# A nanobody against the helices of ErpK

The target is the ErpK protein from Echinicola, possibly a single domain of it: MATNNTSFAEVEKLLQEIGHKIEELVEKGAEMSGEAKVEVEKKVKDLKKDKASIEREFAKRKKEFEENYRSRKESISPMLEKSKEHFLAGIKELTDVIKTLIRNN

The starting binder is a nanobody (VHH) of 119 residues: QLQLVESGGGLVQPGGSLRLSCEASGFTFSDNTMWWYRQAPGKQRELVALIFSDGNAYYADSVKGRFTISRDNAKNTVYLQMNSLRPEDTAIYYCVTSQHESSDLVEYWGKGTPVTVSS

Folding the sequences together gives this model.
Amino acid sequence: MATNNTSFAEVEKLLQEIGHKIEELVEKGAEMSGEAKVEVEKKVKDLKKDKASIEREFAKRKKEFEENYRSRKESISPMLEKSKEHFLAGIKELTDVIKTLIRNN
Amino acid sequence: QLQLVESGGGLVQPGGSLRLSCEASGFTFSDNTMWWYRQAPGKQRELVALIFSDGNAYYADSVKGRFTISRDNAKNTVYLQMNSLRPEDTAIYYCVTSQHESSDLVEYWGKGTPVTVSS
Repeated sequence: MATNNTSFAEVEKLLQEIGHKIEELVEKGAEMSGEAKVEVEKKVKDLKKDKASIEREFAKRKKEFEENYRSRKESISPMLEKSKEHFLAGIKELTDVIKTLIRNN
Repeated sequence: QLQLVESGGGLVQPGGSLRLSCEASGFTFSDNTMWWYRQAPGKQRELVALIFSDGNAYYADSVKGRFTISRDNAKNTVYLQMNSLRPEDTAIYYCVTSQHESSDLVEYWGKGTPVTVSS
């Protein structure tokens, strides 16, 4: 699996993809009227909230990883390696969540 | 072989409660995010809630404070407790998960369980 820097970069890229999708929908909505416009505006609202929630979750996981790494790097132990593996698995799960959201919007 | 089987849907009056269950098989349940989506007649599918493998949960604004997602890894089951139900919660509710297959992420959807909120 990718390193922690590569995994964080993948999350940032996927968040940019959600942002681009939102921009595309806003542009499409500007050319619409009636019920079609209402549906697109709902999609935009929902996607913005999803993006914000994912950004908060990403920031939380990144902060926990950095703090755990800082507090344990002075102790050479198997616990540090398990902590890294646990956090990287959590980041991978977050990328899967983002990919699923993109596909369903 | 991956299967998701929802149950617990039905007819309920406004203000009532229902508990949906989704039994999962054919994958390592405890490692995977589980999702609830719903689709009302004539509407697009929308996210209701998701729960990460560690139990952390996220909800759509329309259901916050009324719905609770939970999981029991020993039973390979995810739940959706729905309280204070409203007519706009009427939909088919789907249990969903994603799996890595080859180089791609593949979604699996249950057949759904219908929920009708009507006076």

The site is helical, with a nonpolar patch at target L94, V97 and L101 amid charged residues such as E57, R61, E93, D96 and R103. The binder's three loops, CDR1 to CDR3, cover this area, while its framework reaches target E39 through K49. Numbering is sequential along each chain and follows no antibody scheme.

Every structure and effect described here is computed by prediction, and none is measured. Each round is compared with the working design, the best variant up to that point.

## The CDR1 and CDR2 face

Round 1 concerns D31T and Y58I, and predicted binding improves greatly. In CDR1, position 31 only grazes target E93 before and after, though threonine removes a negative charge near that acid. In CDR2, isoleucine keeps the packing against target S53 but gives up tyrosine's hydrogen bond to target D50. The contacts do not explain so large a gain, and neither mutation can be credited alone. Both enter the working design.

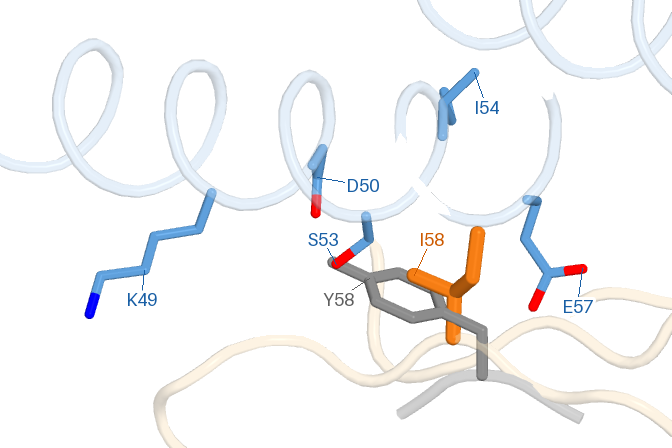
Y58I is shown with the old side chain in gray, the new one in orange, and target K49, D50, S53, I54 and E57 in blue. Only one of the repeated predictions is pictured each time, with dashes for its possible hydrogen bonds; a bond that most other predictions lack is treated as absent in the text.

Round 2 tries N32K with F52K; modelled binding drops sharply. Binder N32 hardly reaches the target, but F52 lies against target E57, E93, L94 and V97. The variant has no reliable placement, plausibly because a charged lysine cannot replace a ring on partly nonpolar surface. Neither mutation is kept.

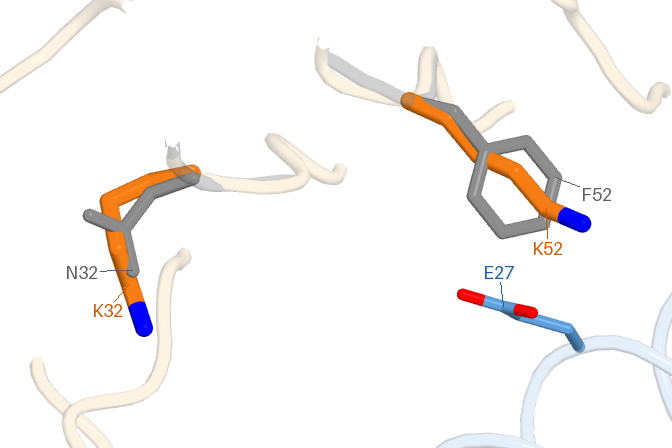
F52K and N32K are shown with target E27, the old binder overlaid on the new pose.

## CDR3 and the neighbouring loops

If H100Y and L105Y are introduced, as in round 3, the target is expected to find a much looser partner. Binder H100 hydrogen-bonds to target K92 and D96, while L105 rests against target D96 and K99 and has a backbone hydrogen bond with R103. Two larger rings may not fit here, although no dependable structure emerges to show it. The pair is dropped.

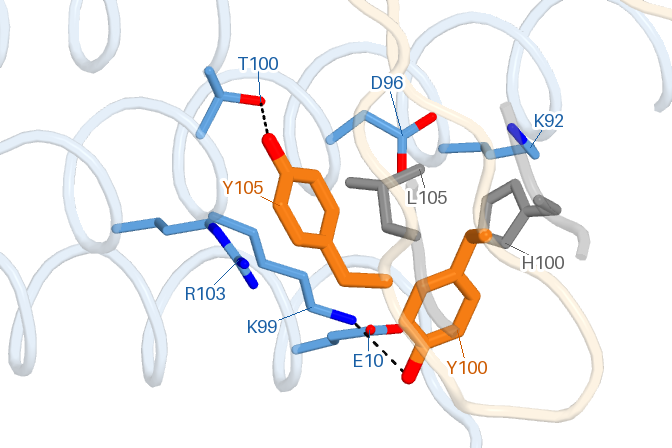
L105Y and H100Y are shown with target residues including K92, D96, K99 and R103.

For N56L and L105D, in round 4, predicted binding worsens greatly. Leucine cannot make the side-chain hydrogen bond from binder N56 to target E57, and aspartate at 105 would put a negative charge beside target D96. Either could account for the uncertain docking, and the working design stands.

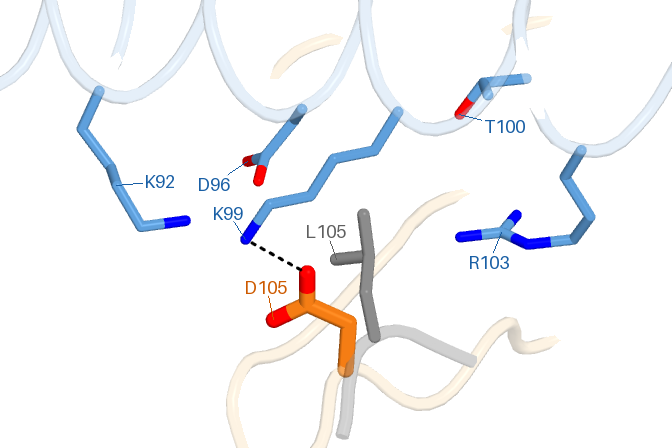
L105D is shown with target K92, D96, K99, T100 and R103.

Round 5 tests W35Y with D54S; binding falls steeply in the model. Binder W35 spans target V97, T100 and L101, and binder D54 forms a salt bridge with target R61. A smaller ring and a lost charge would weaken two separate attachments. The variant cannot be placed with confidence and is set aside.

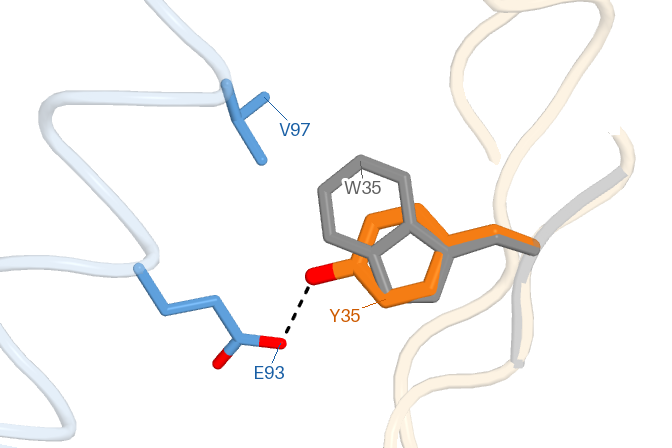
W35Y is shown with target E93 and V97, the old binder overlaid on the new pose.

## Along the helix from target H86 to R103

With S53H and V106Y in round 6, the target is predicted to gain a tighter partner. Histidine preserves the side-chain and backbone hydrogen bonds of binder S53 to target E93, adds one to target H86, and packs against both residues. Position 106 goes from brushing target R103 to having no stable contact. Elsewhere, binder L50 settles against target V97, while some packing on target D96 and N104 is lost. Histidine's longer reach is the likelier cause, though it is not tested alone. Both mutations are carried forward.

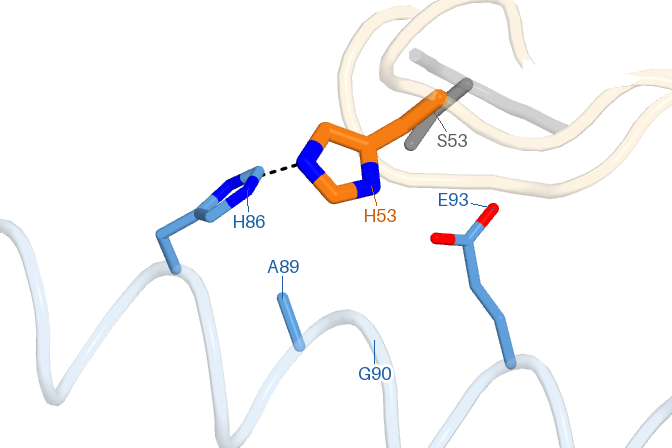
S53H is shown with target H86, A89, G90 and E93.

Round 7 concerns H53Y and H100Q, and computed binding is far worse. The binder shifts: Y53 leaves target H86 and E93 to skim R56 and E57, and Q100 meets target N68 instead of K92, T95 and D96. Framework bonds to target E39 and K43 also disappear. One or both histidines probably help align the loops along this helix, and both stay.

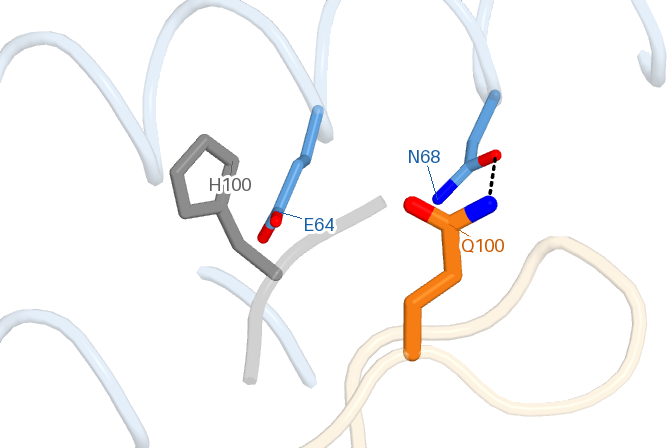
H100Q is shown with target E64 and N68, the old binder overlaid on the new pose.

Round 8 tries S98I with S103Y; predicted binding drops heavily. In CDR3, S98 hydrogen-bonds to target T100, and S103 lies at the fringe of target K99. Isoleucine removes the bonding hydroxyl, and both mutations add bulk. Crowding is a reasonable guess, but there is no trustworthy pose to check, and the serines remain.

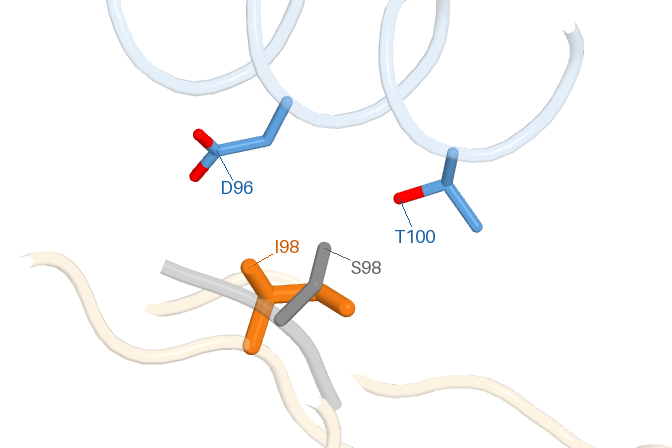
S98I is shown with target D96 and T100.

If N56E and L105W are built in, as in round 9, a much looser complex is expected. Binder N56 now only brushes target E57 and R61, so glutamate would face both charges. Tryptophan may be too large for the place where binder L105 lies against target K99 and R103. The docking becomes uncertain, and neither mutation is adopted.

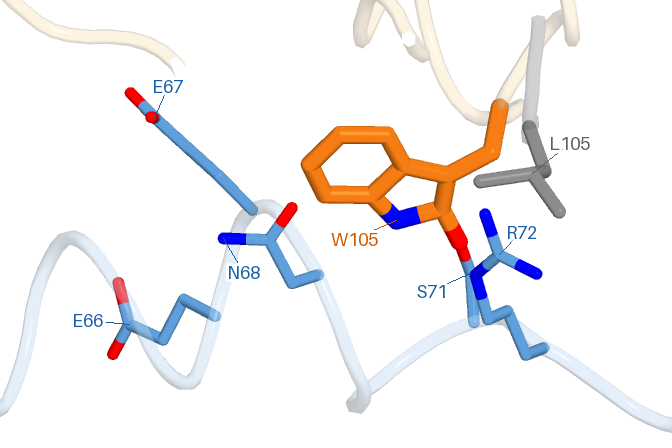
L105W is shown with target E66, E67, N68, S71 and R72, the old binder overlaid on the new pose.

For N32H and H53S, in round 10, modelled binding worsens greatly. Neither new residue holds a contact, so the bonds from position 53 to target H86 and E93 vanish, and the shifted binder loses its salt bridges to target E39 and K42. Serine at 53 bonds to target E93 in earlier designs, which suggests that N32H or the combination contributes. The working design is unchanged.

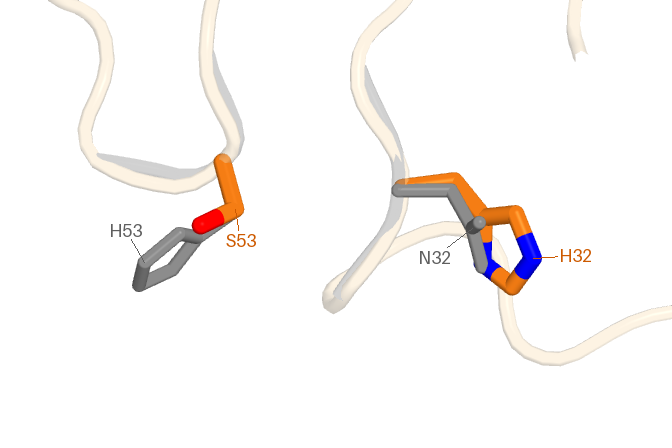
H53S and N32H are shown with the old binder overlaid on the new pose and no target residue near enough to draw.

## Around target V97 and T100

Round 11 pairs W35Y with E107Q; binding declines in the prediction. Tyrosine keeps target V97 and gains a hydrogen bond to target E93, but no longer covers T100 or L101. Glutamine loses the salt bridge from binder E107 to target R103 and its hydrogen bond to N104. The new bond apparently does not repay these losses, and the pair is discarded.

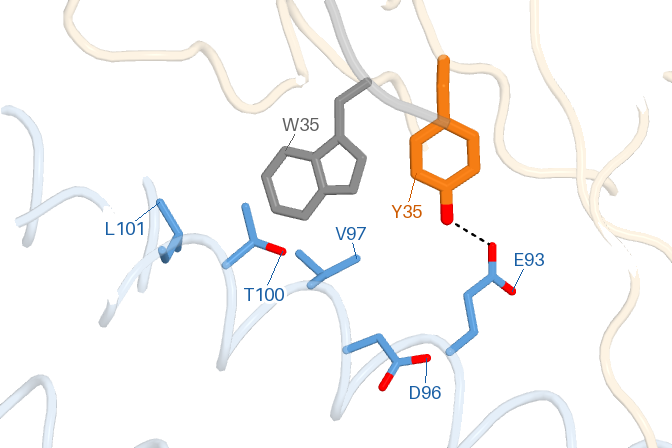
W35Y is shown with target E93, D96, V97, T100 and L101.

Given T33Y and L50N in round 12, the target is predicted to find a far looser partner. Binder T33 makes side-chain and backbone hydrogen bonds to target E93 and touches V97. Tyrosine instead lies against target E57 in a different binding arrangement, although binder N50 still reaches target V97. The ring may be too large for threonine's position. Neither mutation is kept.

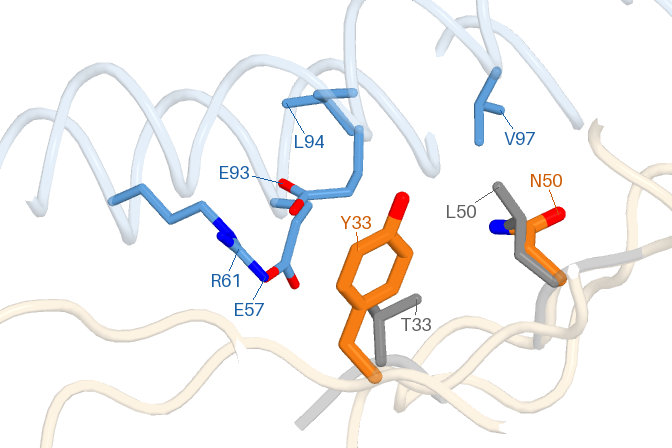
T33Y and L50N are shown with target E57, R61, E93, L94 and V97, the old binder overlaid on the new pose.

Round 13 concerns N32G and L50Q, and predicted binding is much weaker. Glutamine would set a polar amide where binder L50 meets the nonpolar target V97, and glycine may loosen CDR1 beside target E93. No reliable complex is obtained, and the pair is dropped. All three replacements of binder N32 accompany large losses, hinting at a role in loop shape, but each comes with a second mutation.

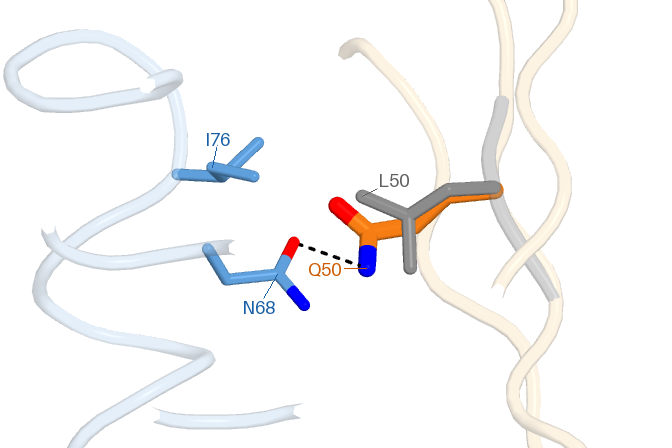
L50Q is shown with target N68 and I76, the old binder overlaid on the new pose.

Round 14 tries L50D with S102K; computed binding falls sharply. The binder docks differently, with position 50 off target V97 and position 102 no longer grazing target K99. Burying a charge against valine is costly, and all three polar replacements of binder L50 fit a preference for a nonpolar side chain. The working design stands.

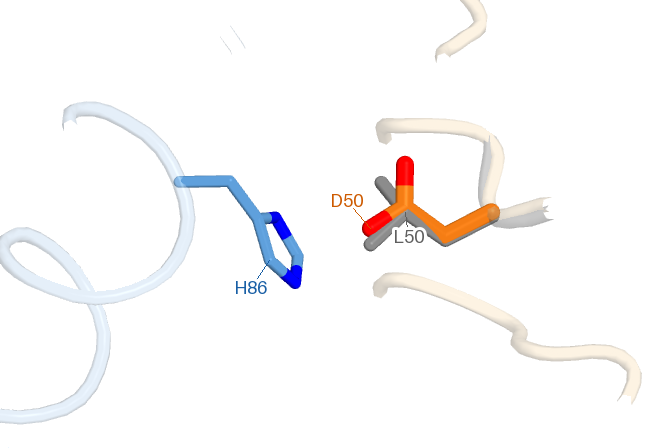
L50D is shown with target H86, the old binder overlaid on the new pose.

If W35T and S98Y are introduced, as in round 15, the expected grip is much looser. Threonine retains none of tryptophan's contacts with target V97, T100 and L101. Binder Y98 packs against target T100 in place of serine's hydrogen bond, and the binder shifts. A ring at 98 seems no substitute for the ring at 35, and both mutations are rejected.

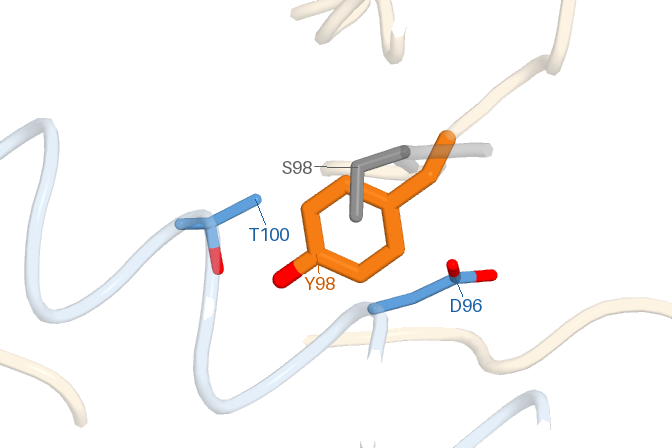
S98Y is shown with target D96 and T100.

## The CDR3 and CDR2 flanks

For S103G and L105E, in round 16, predicted binding worsens greatly. Glutamate could in principle pair with target K99 or R103, but it sacrifices leucine's nonpolar surface and would lie near target D96. Glycine replaces a serine that scarcely meets target K99 and may make CDR3 more flexible. The placement is uncertain, as with every replacement of binder L105, and the pair is set aside.

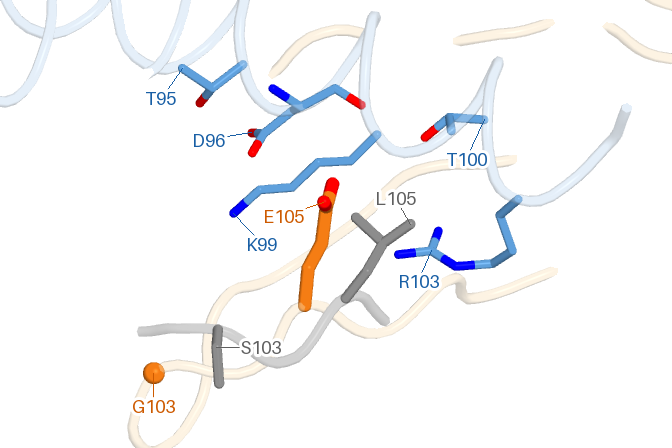
L105E and S103G are shown with target T95, D96, K99, T100 and R103.

Round 17 tests F52N with H53L; binding drops steeply in the model. Asparagine lacks the ring that covers target L94 and V97, and leucine cannot make histidine's side-chain hydrogen bonds to target H86 and E93. The pair reverses a nonpolar-then-polar pattern that appears to match the target. It yields no convincing pose and is not kept.

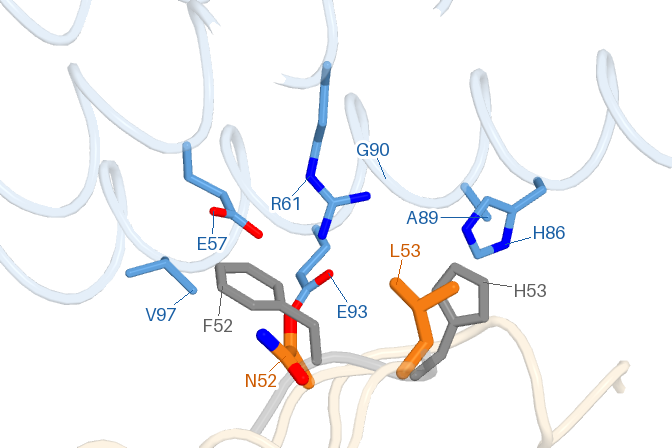
F52N and H53L are shown with target residues including E57, R61, H86, E93 and V97.

With S102D and E107L in round 18, the target is predicted to find an essentially unchanged partner. Position 102 loses only a marginal contact with target K99. Leucine at 107 trades polar bonds to target R103 and N104 for packing on T100. Binder Y37 gains a hydrogen bond to target N104, while binder S98 loses its bond to target T100. These and other exchanges appear to cancel, and the working design is retained.

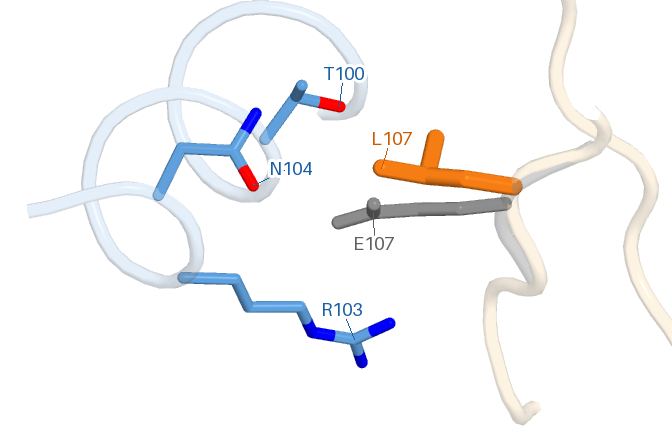
E107L is shown with target T100, R103 and N104.

Round 19 concerns N56A and Y106V, and predicted binding improves. Alanine, like asparagine, only skims target E57 and R61, and the restored valine brushes target R103. Most changes occur nearby: binder F52, H53 and I58 gain packing on target R61, A89 and I54, respectively, while binder T33 and H100 lose some contacts. A smaller residue at 56 may let CDR2 settle closer, but the two effects cannot be separated. Both mutations are kept.

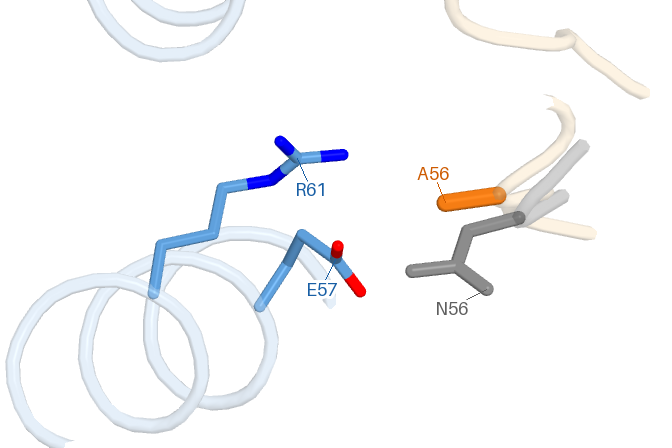
N56A is shown with target E57 and R61.

## The whole interface

The best design, from round 19, differs from the start by D31T, S53H, N56A and Y58I. Its interface is confidently modelled, and its predicted binding is far better than that of the starting binder.

Its sequence is: QLQLVESGGGLVQPGGSLRLSCEASGFTFSTNTMWWYRQAPGKQRELVALIFHDGAAIYADSVKGRFTISRDNAKNTVYLQMNSLRPEDTAIYYCVTSQHESSDLVEYWGKGTPVTVSS

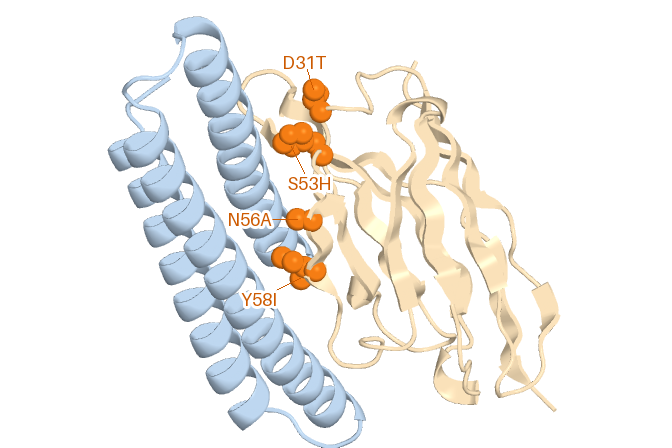
The final complex is shown with the target in pale blue, the binder in pale orange, and side chains that differ from the start as orange spheres.

The predictions favor a nonpolar centre held in place by polar bonds, although paired mutations make each preference an inference. On the binder, the centre consists of a broad aromatic W35 over target V97, T100 and L101, an aliphatic L50 on target V97, and an aromatic F52 on target L94 and the surrounding charged side chains. Binder T33 and H53 supply hydrogen bonds to target E93, binder H100 bonds to target D96, and binder L105 offers a medium-sized nonpolar side chain to target D96 and K99. Further out, binder D54, K43, E46 and D61 form salt bridges with target R61, E39, K42 and K49, respectively.

The favored binder also has small residues at 56 and 98, threonine at 31, asparagine at 32 and isoleucine at 58, while position 107 appears to accept glutamate or leucine. The predictions argue against shrinking W35, placing polar or charged groups at 50 or 52, adding bulk at 33 or 98, replacing the histidines at 53 and 100, and putting an acid or a large ring at 105.